Design review of a minibinder against a Leptospirillum PIN domain-containing protein

The target was a PIN domain-containing protein from Leptospirillum, possibly a single domain of the full protein. Its site centred on strand residues A79 and V80 and the preceding stretch from W74 to L78, with I34, E39 and R82 nearby and a patch formed by F113, Q116, M117 and Y120.

Target sequence: MATALYLDSSAIVKFYVHEPHYQNVRQWAESADILATSEIAYTEVVSAFSQKVRSEEIGWDYVSQVLPKLNQLWFGRLAVVRIDPLEAAQYVLSPTFPLRAMDSVHLHAAIAFRSQMPEYSVMFCSFDRRLIQAANTYGFRVLDEDAAKRGEPLKV

Starting binder, 66 residues: MIVNAILTDDEFLDLLARLKEEFGESEVDDVEVVPSSDDDGRIRYRFYVSASMAVAILEFAKRIRQ

Predicted complex (target, then binder):
Amino acid sequence: MATALYLDSSAIVKFYVHEPHYQNVRQWAESADILATSEIAYTEVVSAFSQKVRSEEIGWDYVSQVLPKLNQLWFGRLAVVRIDPLEAAQYVLSPTFPLRAMDSVHLHAAIAFRSQMPEYSVMFCSFDRRLIQAANTYGFRVLDEDAAKRGEPLKV
Amino acid sequence: MIVNAILTDDEFLDLLARLKEEFGESEVDDVEVVPSSDDDGRIRYRFYVSASMAVAILEFAKRIRQ
């Protein structure tokens, strides 16, 4: 069965910042037949780079090196899910797990992507606890910190 | 679905011909040109397409990168 990997911004950041488990994310992405994310993810990844500059984890010279690589990913490698903000808002209203606005956009995007990809096994890659819990509740196989620690491959 | 691709004029025309052949008369909702300062004679296109066409476009883009 063909595989698709939905990545949120926490996962995409690991392509470019050597945080824990970055190698697992790269390997999972390499193994997938298709990669997908939300249209909001680009801004979130750039925002994450900016925050890391402010915290002195990386410098602006490094951001200048990785932005062209992020563009190469964005243009030609990702299916970008168009979101409907009215539909995304429904997931914020859940009493079970308090999602932030951007988390609900990612959840909406992943659900919409899966519904359009019935011939694919769609997996969710994230390192955000709230989003991981929500994705599990909606029946996604989630590739997260625990999966990385287990050495879990994309294709099982 | 939105797929972004960086293509020459010839690659764009080849892609459109392939999509028409595989999917019949165009089902592309819209194609936009995205402004760019760094594409070396290539143009950034944004395709608004079905999921099946998105897969085809991404496979095309992968092939021209090789």

All structures and binding effects described here were computed, and none was measured in an experiment.

The binder's first strand made backbone hydrogen bonds from I2 to target V80 and from N4 to target G76. Its third helix lay across target residues G76 to A79, while R44 and Y48 on its third strand met target F75 and R82, respectively. Each variant was made from and compared with the baseline, meaning the best design up to that point.

The first variant was I2→R + L58→I + A61→G. Binder I2 had rested against target R82, while on the third helix L58 had covered target I34 and G76 to A79, and A61 had touched G76. The variant came out behind in the prediction. It had no reliable placement on the target, so new contacts could not be read. Charge repulsion from R82, a poorer fit of isoleucine and a helix loosened by glycine were all possible causes.

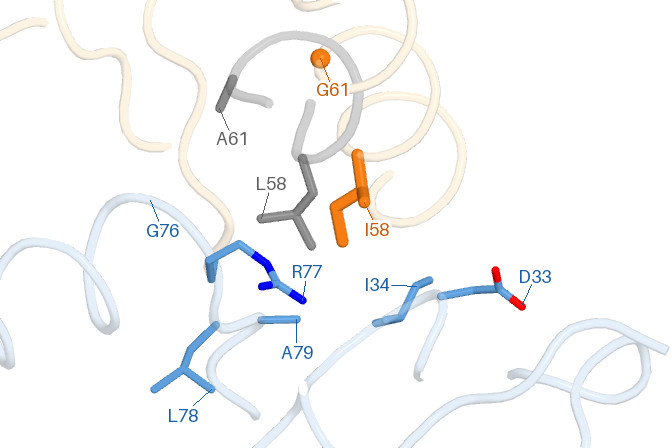
L58→I and A61→G beside target D33, I34 and G76 to A79, with old side chains gray, new ones orange and target residues blue. Dashes in these pictures mark polar contacts in a single prediction; the description keeps to bonds found in a majority of the models.

I2→E + E59→D replaced the same isoleucine beside target R82, along with a third-helix glutamate that had grazed target D33. The pair was expected to reduce affinity, and the binding arrangement was uncertain. Although glutamate could in principle pair with R82, it may have supported the strand less well than the beta-branched isoleucine.

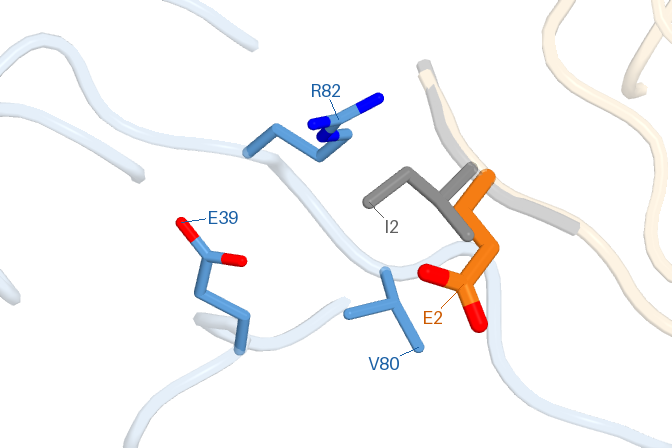
I2→E with target E39, V80 and R82.

In M1→K + L58→I, the methionine had lain against target A79, V81 and F113, and the leucine across I34 and G76 to A79. The prediction put this variant behind, without a dependable complex. A charged lysine plausibly suited that nonpolar patch poorly, although its effect could not be separated from that of L58→I.

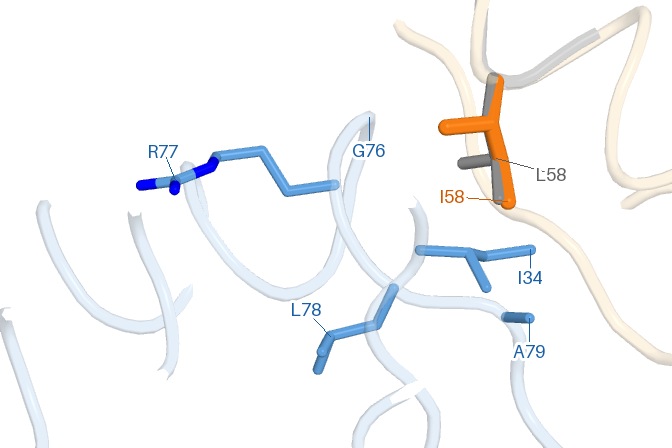
L58→I, with the variant overlaid on the earlier design's pose, beside target I34 and G76 to A79.

I6→T altered a first-strand residue that had leaned on target F75. Predicted affinity was about level, and the substitution was not kept. T6 held no lasting contact. Binder V3 gained one with target A79, but the N4 hydrogen bond, the contact of L58 with target I34 and that of A61 with target G76 were lost. The packing of I6 thus appeared dispensable in this setting.

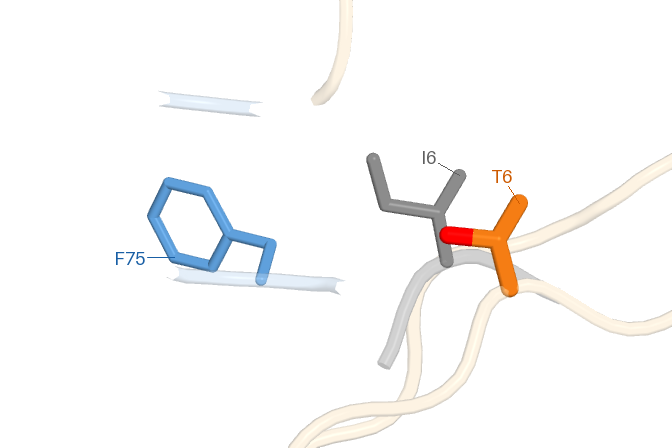
I6→T beside target F75.

N4→A + Y48→R + R65→E reached three parts of the interface. Binder N4 had touched target F75, Y48 had lain against R82, and R65 had contacted R77 while hydrogen bonding to the G76 backbone. The combination came out behind in the prediction and could not be placed with confidence. Any attraction between E65 and target R77 may have been outweighed by lost packing or by a new positive charge beside R82.

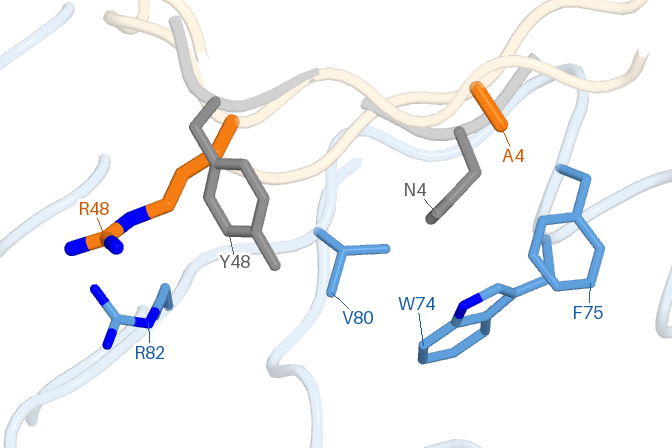
N4→A and Y48→R with target W74, F75, V80 and R82.

A61→L enlarged the third-helix residue facing target G76. This variant came out far ahead in the prediction and became the baseline. L61 still sat on G76, while binder M1 gained target M117 and I2 gained target E39. Binder R65 lost its hold on G76 and R77, along with its proximity to the latter's like charge. Because glycine has no side chain, leucine probably filled space over the target backbone that alanine had left open.

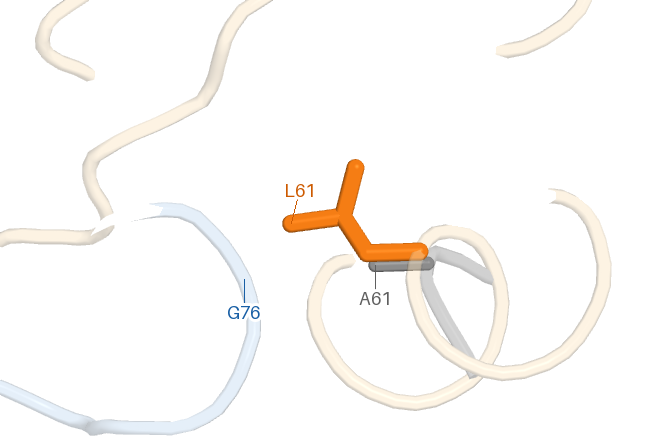
A61→L opposite target G76.

Next, Y48→E + A51→D introduced acids where tyrosine had met target R82 and a third-helix alanine had met Q116. It was expected to reduce affinity greatly, and no trustworthy arrangement emerged. Losing the aromatic face against arginine could have been costly, as could pushing a carboxylate, which prefers water, into a close contact.

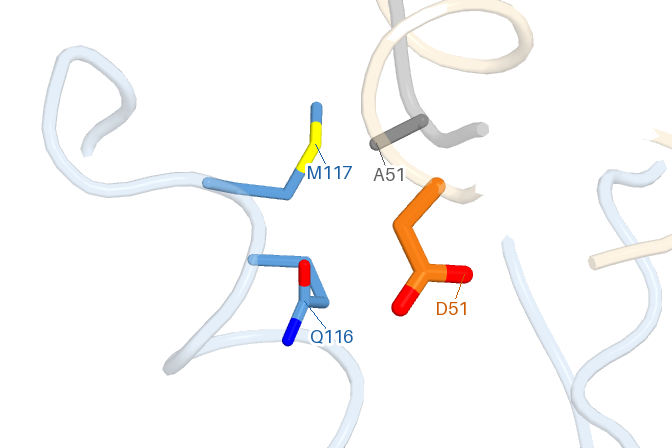
A51→D beside target Q116 and M117.

I2→Q + N4→V + I6→W changed the first strand's contacting face. Besides their backbone bonds, I2 had touched target E39, V80 and R82, and N4 had touched W74 and F75; I6 had also met F75. The variant fell far behind in the prediction, with its position unresolved. Lost nonpolar packing at position 2 or crowding by tryptophan might have contributed, but no single substitution could be blamed.

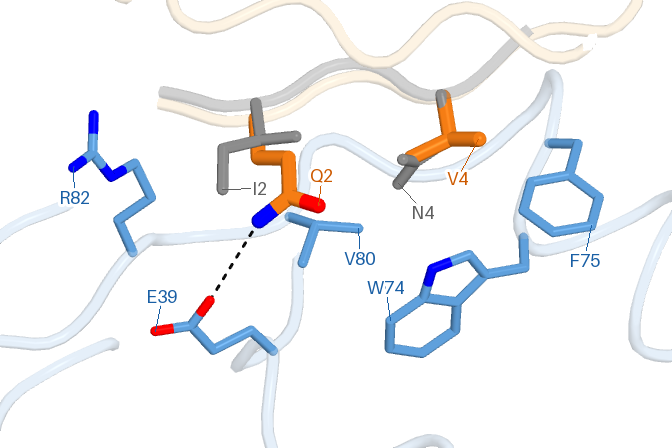
I2→Q and N4→V with target E39, W74, F75, V80 and R82.

L58→Q replaced only the leucine resting on target R77, L78 and A79. A large reduction in affinity was expected, and the model found no convincing complex. Glutamine is close to leucine in size, which suggested that its polar amide was poorly suited to this sheltered contact.

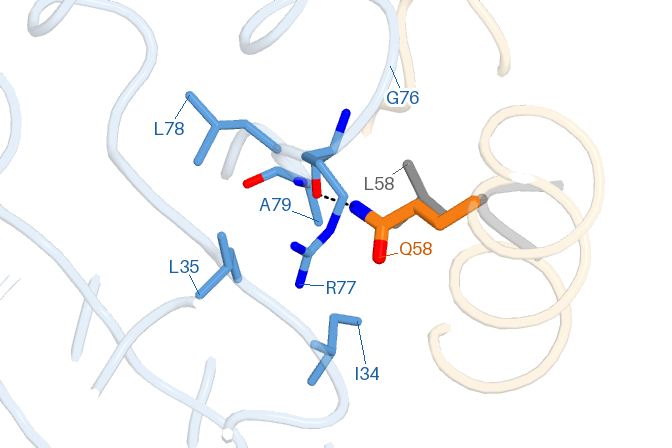
L58→Q with target I34, L35 and G76 to A79.

E21→R + P35→S involved the binder's first helix and second strand, where neither residue had made sustained contact with the target. The pair came out ahead in the prediction and was carried forward. Neither new residue engaged the target either, so the contacts did not explain the gain. An effect on the binder's own fold or charge was possible.

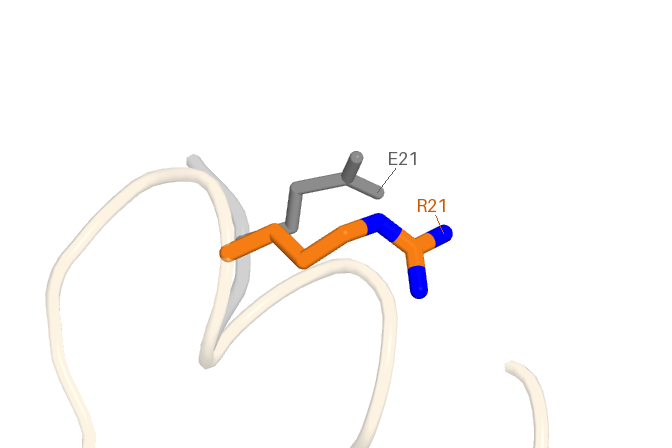
E21→R, with no target residue near enough to be drawn.

In M1→L + D9→R + A51→G, binder M1 had contacted target F113, Q116 and M117, A51 had touched Q116, and D9 on the first helix had no regular partner. This set was expected to reduce affinity. L1 kept F113 and Q116 but exchanged M117 for V81, G51 only brushed Q116 and M117, and binder V55 gained target Y120. Thinner packing around Q116 and M117, or glycine's flexibility in a helix, may have accounted for the loss.

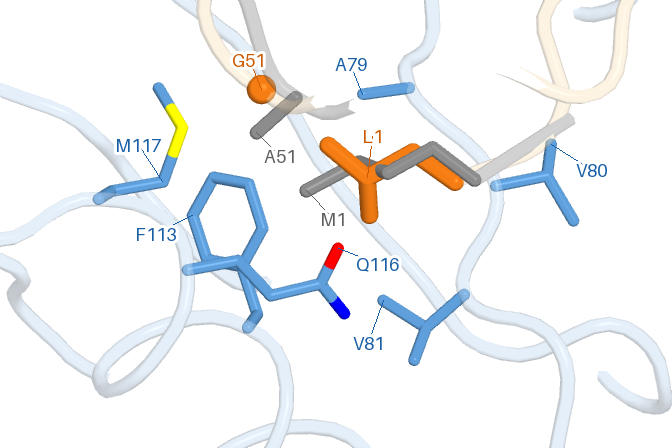
M1→L and A51→G with target A79 to V81, F113, Q116 and M117.

L58→H put an imidazole ring in place of the leucine on target R77, L78 and A79. The prediction left it far behind the baseline, with no reliable binding geometry. As with glutamine, a polar side chain of different shape seemed a poor substitute for leucine.

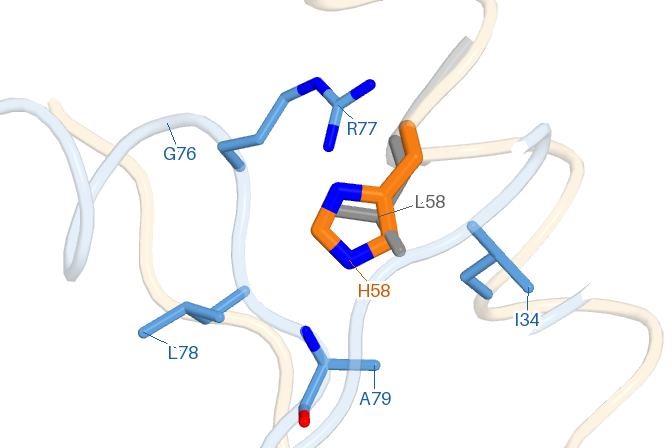
L58→H beside target I34 and G76 to A79.

N4→Y + S50→D + E59→R changed the asparagine against target W74 and F75, plus a loop serine and a third-helix glutamate that had no persistent contacts in this baseline. The variant was expected to enhance affinity, and all three substitutions were kept. Y4 retained W74, F75 and the backbone bond to G76 and also reached target V80, on which binder I2 stopped packing. D50 and R59 made no stable contacts. An aromatic ring against this nonpolar cluster was the likeliest explanation, though it was never tested alone.

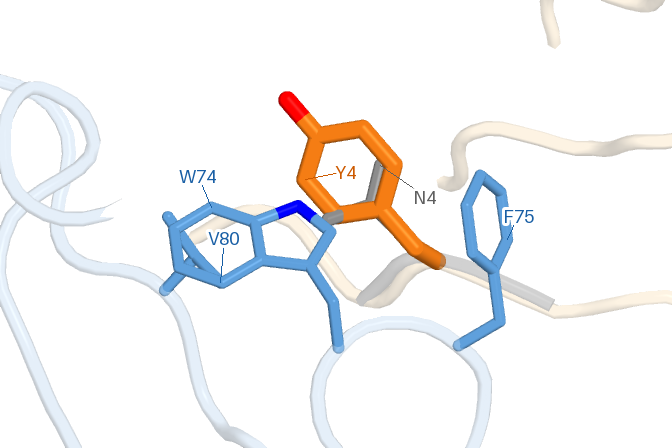
N4→Y with target W74, F75 and V80.

L58→I + R65→F altered the leucine on target R77 to A79 and the arginine that, in this baseline, again bonded to the G76 backbone and lay against R77. It came out behind in the prediction. I58 held only A79, and F65 merely skimmed F75 and G76, although binder K62 gained a hydrogen bond to the target D33 backbone. Removing the like charge near R77 apparently did not make up for the lost contacts.

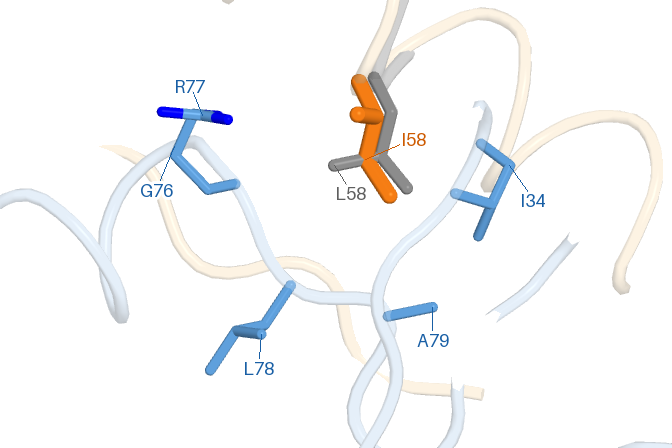
L58→I, from the paired variant, beside target I34 and G76 to A79.

L58→I was then made alone, at the same contact with target R77, L78 and A79. It too was expected to reduce affinity. I58 kept L78 and A79 but lost R77, and binder R65 lost its hydrogen bond to G76. Hydrophobicity alone therefore seemed insufficient: isoleucine branches closer to the backbone than leucine, which probably limited its reach and suited the helix less well.

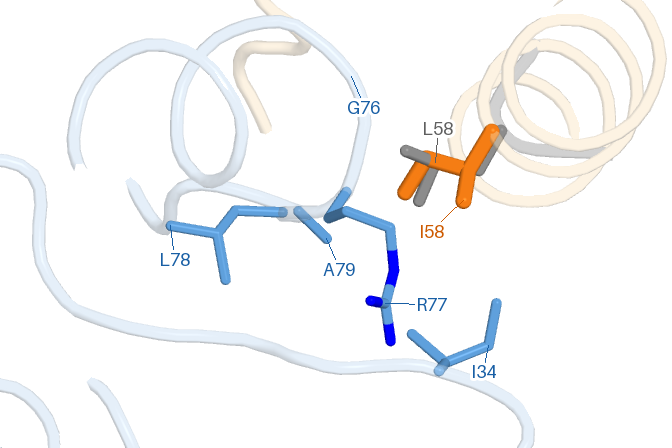
L58→I alone, with target I34 and G76 to A79.

M1→W + I2→V + V3→F changed the start of the first strand. M1 had lain on target F113, Q116 and M117, I2 had bonded to V80 and touched R82, and V3 had only grazed L78. The variant came out far behind in the prediction and had no credible placement. Two large rings may have kept the strand from approaching closely enough to form its backbone bonds.

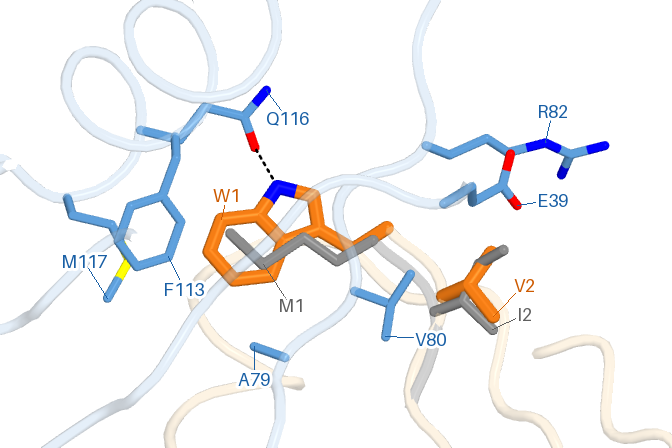
M1→W and I2→V with target E39, A79, V80, R82, F113, Q116 and M117.

The best design overall carried N4→Y + E21→R + P35→S + S50→D + E59→R + A61→L. It came out far ahead of the starting binder in the prediction, with a confidently modelled interface.

Final sequence: MIVYAILTDDEFLDLLARLKREFGESEVDDVEVVSSSDDDGRIRYRFYVDASMAVAILRFLKRIRQ

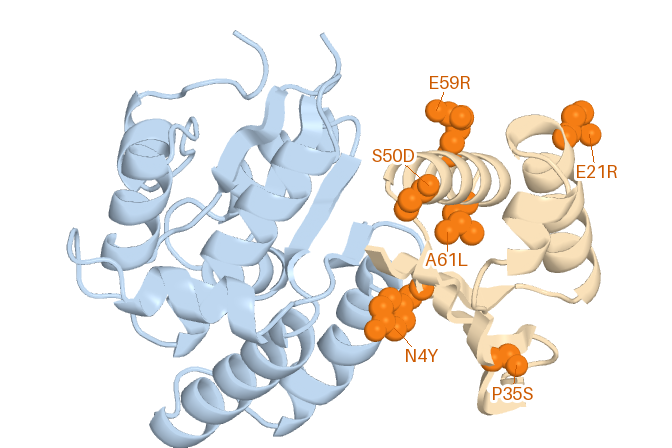
The whole final complex, with the target pale blue, the binder pale orange and side chains that differ from the start as orange spheres.

For this target, the predictions favored a binder strand held by backbone hydrogen bonds to target V80 and G76, beside a helix presenting nonpolar side chains to G76 through A79. The clearest preferences were for leucine at binder position 61, over target G76, and leucine at 58, where isoleucine fell behind and glutamine and histidine fell far behind. With less certainty, because the substitutions came in groups, they favored methionine at 1 against target F113, Q116 and M117, isoleucine at 2 and tyrosine at 48 against R82, tyrosine at 4 against W74, F75 and V80, and alanine at 51 against Q116.

Binder I6 and R44 on target F75, V55 on I34 and M117, and R65 at G76 and R77 completed the interface, with position 6 tolerating threonine. The predictions argued against combinations that put new charges at binder positions 1, 2, 48 or 51, glycine in the contacting helix, or bulky rings at positions 1 and 3, even where a new charge appeared to complement a nearby target residue.